The target is the molybdopterin synthase sulfur carrier subunit from Laurasiatheria.

Target sequence: MVPRCQVEVLYFAKSAEITGIRSETISVPQEIKALQLWNEIETRHPRLADVRNQVIFAVRQEYVELGDQLLLLQSGDEIAIIPPISGG

Starting binder: DEDDKEEKIELKVIVKALIELLKWVDDGGINYREKAEKIRNQLKEFMKNHKKNKKIQELFLSFLDDLLNKQ

All structures and binding effects below are model predictions, so experiments might show something different.

## Trial 1: I56→V

After I56→V, the binder was predicted to match the starting design in affinity. In the binder's helix 3, isoleucine had packed against target I56 and Y63. The shorter valine kept only Y63, at no apparent cost.

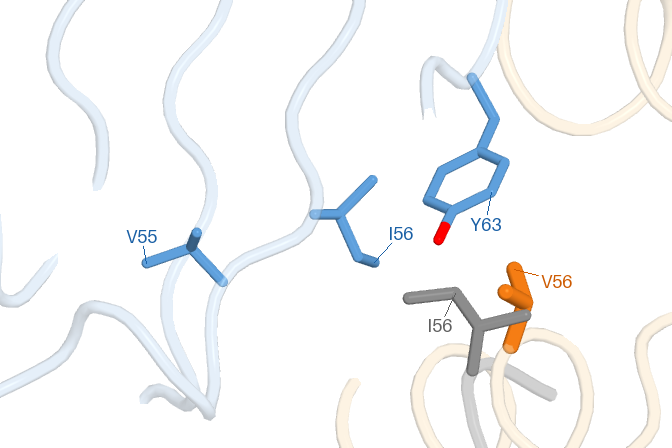
I56→V beside target V55, I56 and Y63, with the old side chain gray, the new one orange and target residues blue. The close-ups each come from a single predicted structure, whose polar contacts are dashed; the text counts only contacts that most of the models share.

## Trial 2: F60→M

Versus the starting design, the F60→M variant was predicted to be a much stronger binder, and it became the current lead. Both side chains, in helix 3, rested on target I56. Elsewhere, binder K55 gained a hydrogen bond to the backbone of target N53, and binder V15 left target Q61. Flexible methionine may fit better than a rigid ring, though the contacts hardly explain so large a gain.

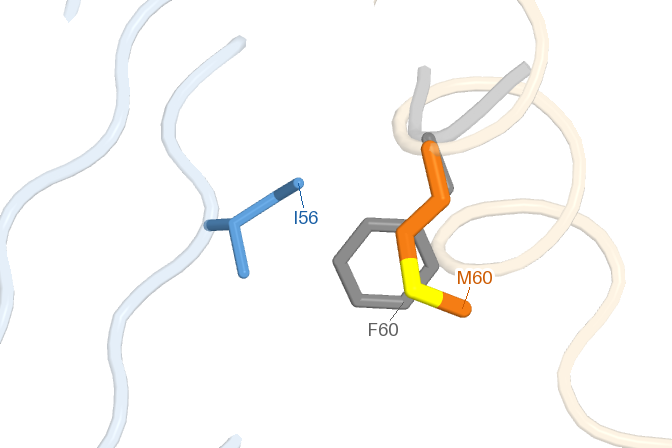
F60→M beside target I56.

## Trial 3: I56→V

Retried alongside M60, I56→V seemed in the model to bind about as strongly as the current lead, and was not kept. This time valine retained both target I56 and Y63, suggesting that either branched hydrophobic residue could serve.

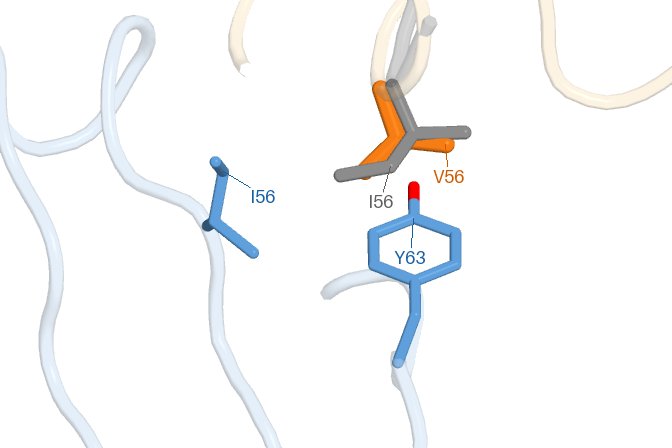
I56→V with target I56 and Y63.

## Trial 4: K23→R

Carrying K23→R, the binder was predicted to bind far worse than the current lead. Like lysine, arginine in helix 1 packed on target F12 and formed a salt bridge with target E78. However, binder K55 lost its hydrogen bond and binder D66 lost contact with target I85. The bulkier group may have shifted the binder, despite preserving the charge.

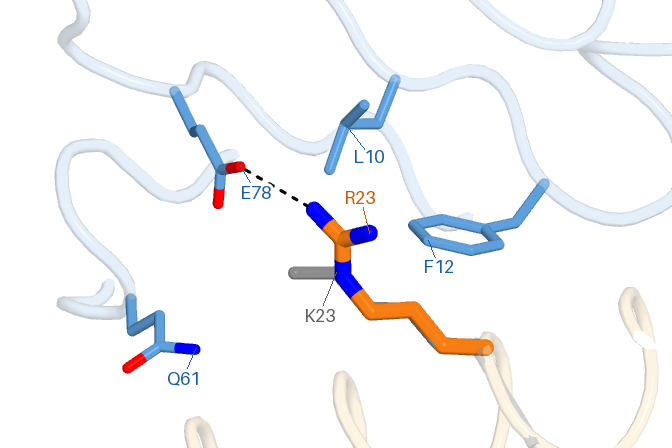
K23→R with target L10, F12, Q61 and E78.

## Trial 5: L11→V

L11→V brought a predicted loss in affinity relative to the current lead. Leucine in helix 1 had only grazed target Y63, and valine made no lasting target contact. So faint a contact explains little, but valine's lower helix propensity may have contributed.

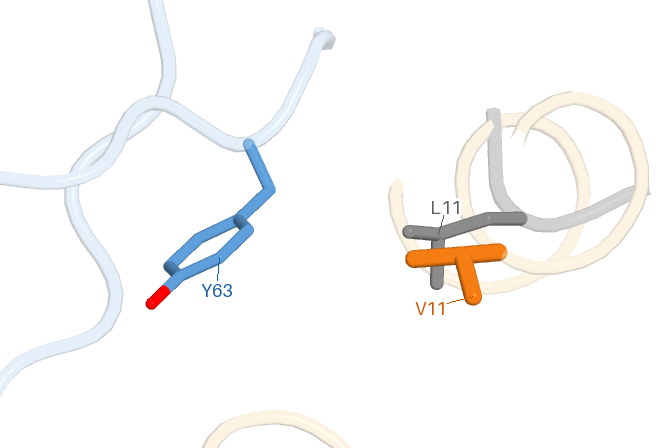
L11→V near target Y63.

## Trial 6: I19→T

Versus the current lead, the I19→T variant was computed to be a far weaker binder. Isoleucine in helix 1 had packed against target F12, Q61 and A80, whereas with threonine the model could not place the binder reliably. A smaller, polar side chain probably suited this largely hydrophobic patch poorly.

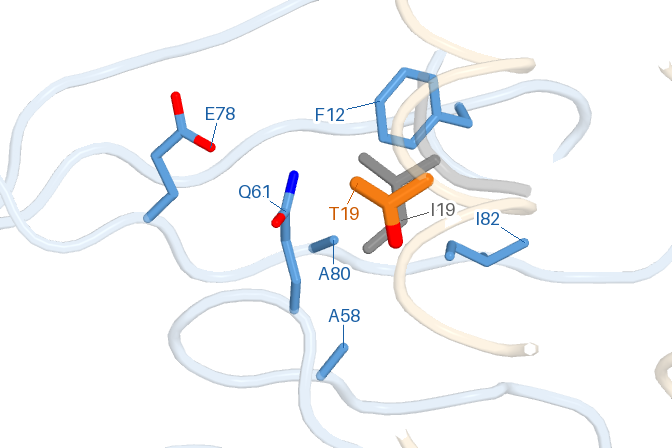
I19→T amid target F12, A58, Q61, E78, A80 and I82.

## Trial 7: I19→Q

In the model, the I19→Q variant bound much less strongly than the current lead. Glutamine kept target F12 and A80 but exchanged Q61 for I82. Binder K12 and V15 picked up target Q61, and binder D26 hydrogen-bonded to the backbone of target A13. Meanwhile, binder K23 and D26 both left target F12, and the salt bridge to target E78 broke. A polar amide here apparently unsettled helix 1.

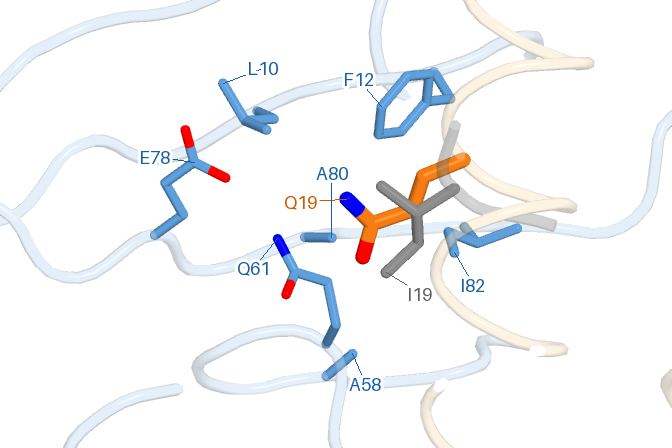
I19→Q amid target F12, Q61, E78, A80 and I82.

## Trial 8: K16→N

With K16→N, the binder was expected to bind worse than the current lead. Asparagine in helix 1 kept lysine's packing on target Q61 and added a hydrogen bond to it. That bond may not have made up for losing a long, charged, helix-friendly side chain.

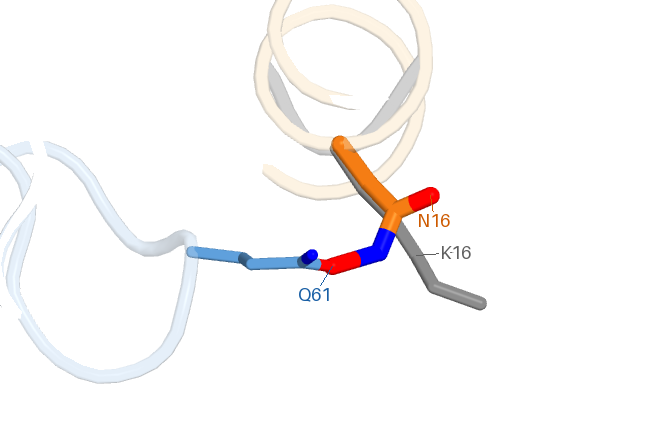
K16→N beside target Q61.

## Trial 9: I19→Y

After I19→Y, predicted affinity fell far below that of the current lead. Isoleucine's packing on target F12, Q61 and A80 gave way to an uncertain binding pose. Tyrosine was probably too bulky, which, with the threonine and glutamine results, suggested that both size and hydrophobicity mattered here.

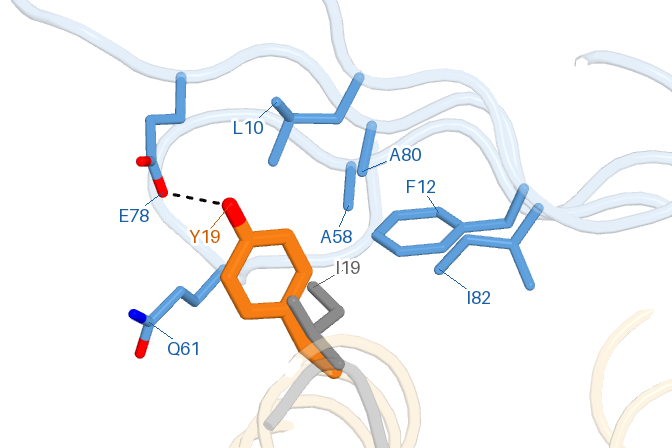
I19→Y amid target F12, A58, Q61, A80 and I82.

## Trial 10: I56→V + Q57→T + F63→I

The I56→V + Q57→T + F63→I variant was predicted to bind about as well as the current lead, and was not kept. In helix 3, V56 held its contacts and position 57 stayed clear of the target. F63 had packed on target A13, I82 and I85, while isoleucine only brushed target I56, I82, P83 and P84. Binder I19 also reached target I82. The aromatic ring seemed dispensable, although the substitutions could have offset one another.

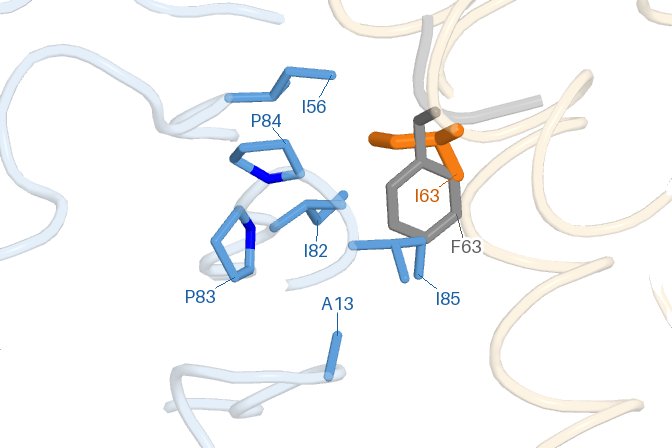
F63→I with target A13, I56 and I82 through I85.

## Trial 11: K16→E + I19→F + L22→K

The K16→E + I19→F + L22→K variant appeared in the model to bind far less strongly than the current lead. No reliable pose emerged. Together, these helix 1 substitutions reversed a charge beside target Q61, enlarged position 19, and put a charge where leucine had packed on target F12 and I82. Any of them could have been responsible.

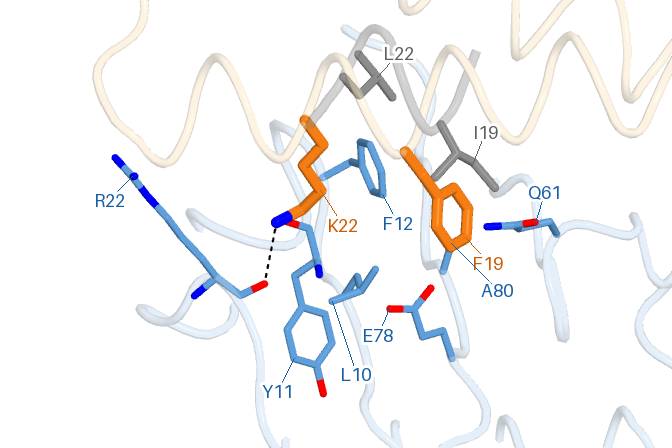
I19→F + L22→K with target F12, R22, Q61, E78 and A80.

## Trial 12: D26→Y

Carrying D26→Y, the binder was predicted to bind like the current lead, which stayed unchanged. Tyrosine in helix 1 preserved aspartate's packing on target F12 and the backbone hydrogen bond with target R22. It added packing on target Y11 and R22 and a hydrogen bond to the Y11 backbone, without evident benefit.

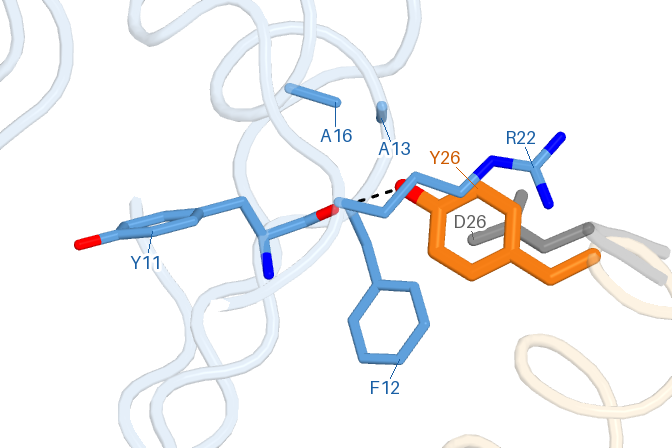
D26→Y with target Y11, F12 and R22.

## Trial 13: F63→R

F63→R gave a predicted gain in affinity over the current lead and was carried forward. Phenylalanine had offered only packing, on target A13, I82 and I85. Arginine lay along target I82 through I85 and hydrogen-bonded to the backbones of target Q54, I82 and P83. Its guanidinium group probably suited the exposed carbonyls there. Binder D66 also gained a hydrogen bond to the target I85 backbone, while binder K55 lost its bond to target N53 and binder L59 left target Q54.

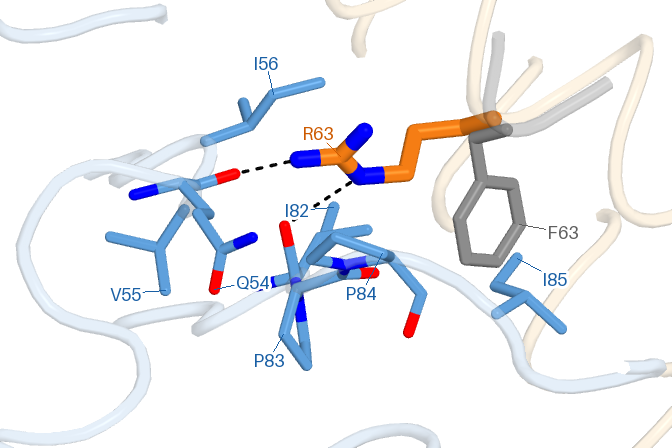
F63→R with target Q54 and I82 through I85.

## Trial 14: N53→Y + R63→I + D66→Q

Versus the current lead, the N53→Y + R63→I + D66→Q variant was the weaker binder in the model. Binder Y53, in a loop, came just within reach of target Y63. Binder Q66, in helix 3, extended aspartate's packing and backbone hydrogen bonding from target I85 to S86. Isoleucine at 63 kept only target I85. Losing arginine's hydrogen bonds was a plausible cause, though it was not tested alone.

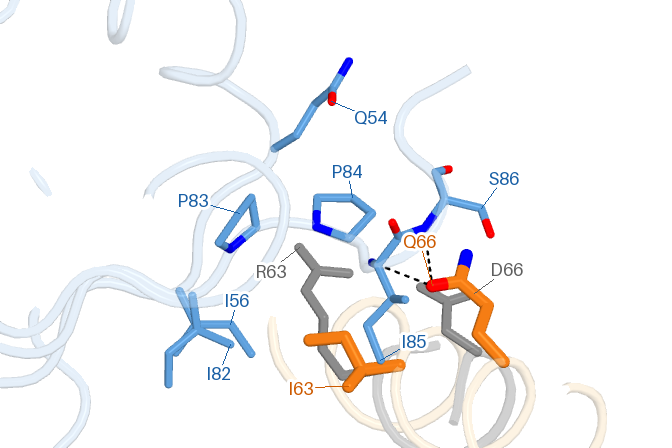
R63→I + D66→Q with target Q54 and I82 through S86.

## Trial 15: D1→S + D66→Q + N69→S

The D1→S + D66→Q + N69→S variant was predicted to bind more strongly than the current lead, and replaced it. Binder positions 1 and 69 made no lasting target contact before or after. Q66 kept the packing and backbone hydrogen bond at target I85 and added packing on target P84. Glutamine's longer reach may have helped, but the gain belonged to the whole set.

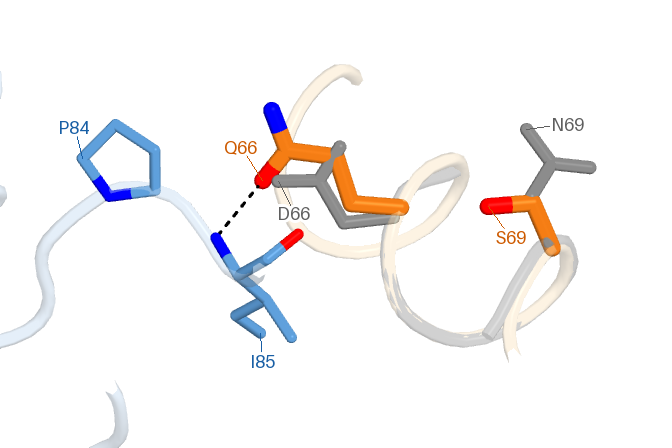
D66→Q + N69→S near target P84 and I85.

## Trial 16: E20→Q + I56→V + R63→I

Carrying E20→Q + I56→V + R63→I, the binder was computed to bind worse than the current lead. Binder position 20, in helix 1, still only grazed target Q61, and V56 kept isoleucine's contacts. I63 again lacked arginine's hydrogen bonds and held only target I85, while binder Q66 lost target P84. New contacts from binder I19, K55 and L59 apparently did not compensate.

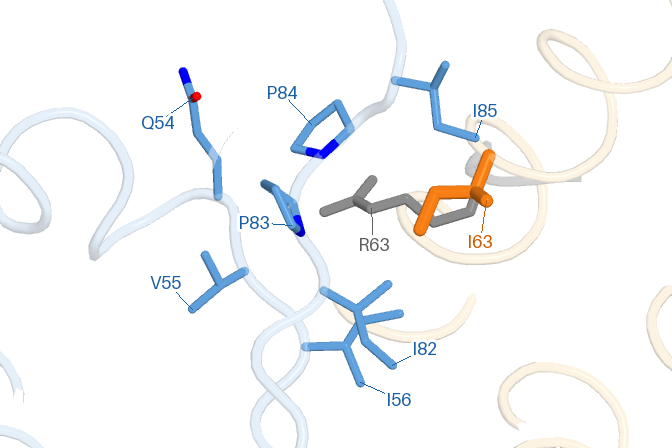
R63→I with target Q54, I56 and I82 through I85.

## Trial 17: E20→Q

After E20→Q alone, predicted affinity was level with the current lead, which was retained. Both glutamate and glutamine only skimmed target Q61. Since I56→V had also been neutral earlier, this pointed to R63→I as the likely cause of the loss in trial 16.

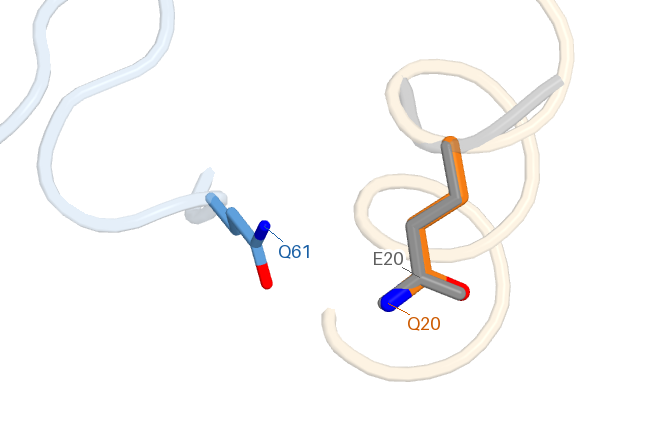
E20→Q beside target Q61.

## What the predictions favored

The best design came from trial 15 and carried D1→S + F60→M + F63→R + D66→Q + N69→S. It had a confidently modelled interface and was predicted to bind far better than the starting design.

Final binder: SEDDKEEKIELKVIVKALIELLKWVDDGGINYREKAEKIRNQLKEFMKNHKKNKKIQELMLSRLDQLLSKQ

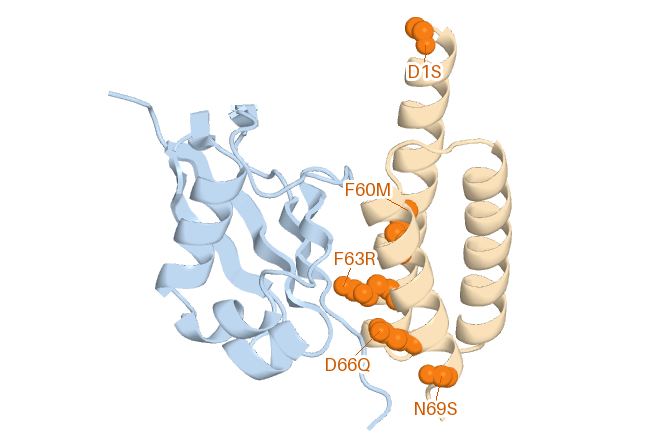
The final complex, with the target pale blue, the binder pale orange and side chains that differ from the start as orange spheres.

In helix 1, the predictions favored a medium-sized hydrophobic residue, I19, against target Q61 and A80, with binder L22 covering target F12 and I82. Lysine was preferred to arginine at 23, opposite target E78, and to asparagine at 16, beside target Q61. Binder K12 formed a salt bridge with target E62, while positions 20 and 26 tolerated the substitutions tried.

In helix 3, they favored isoleucine or valine at 56, against target I56 and Y63, and methionine over phenylalanine at 60, although M60 was not among the final interface contacts. The target's C-terminal stretch suited long hydrogen-bond donors, chiefly binder R63 and, less certainly, Q66. The changes to avoid were polar or aromatic residues at 19, shortening L11, and giving up R63. Extra contacts alone did not reliably improve predicted binding.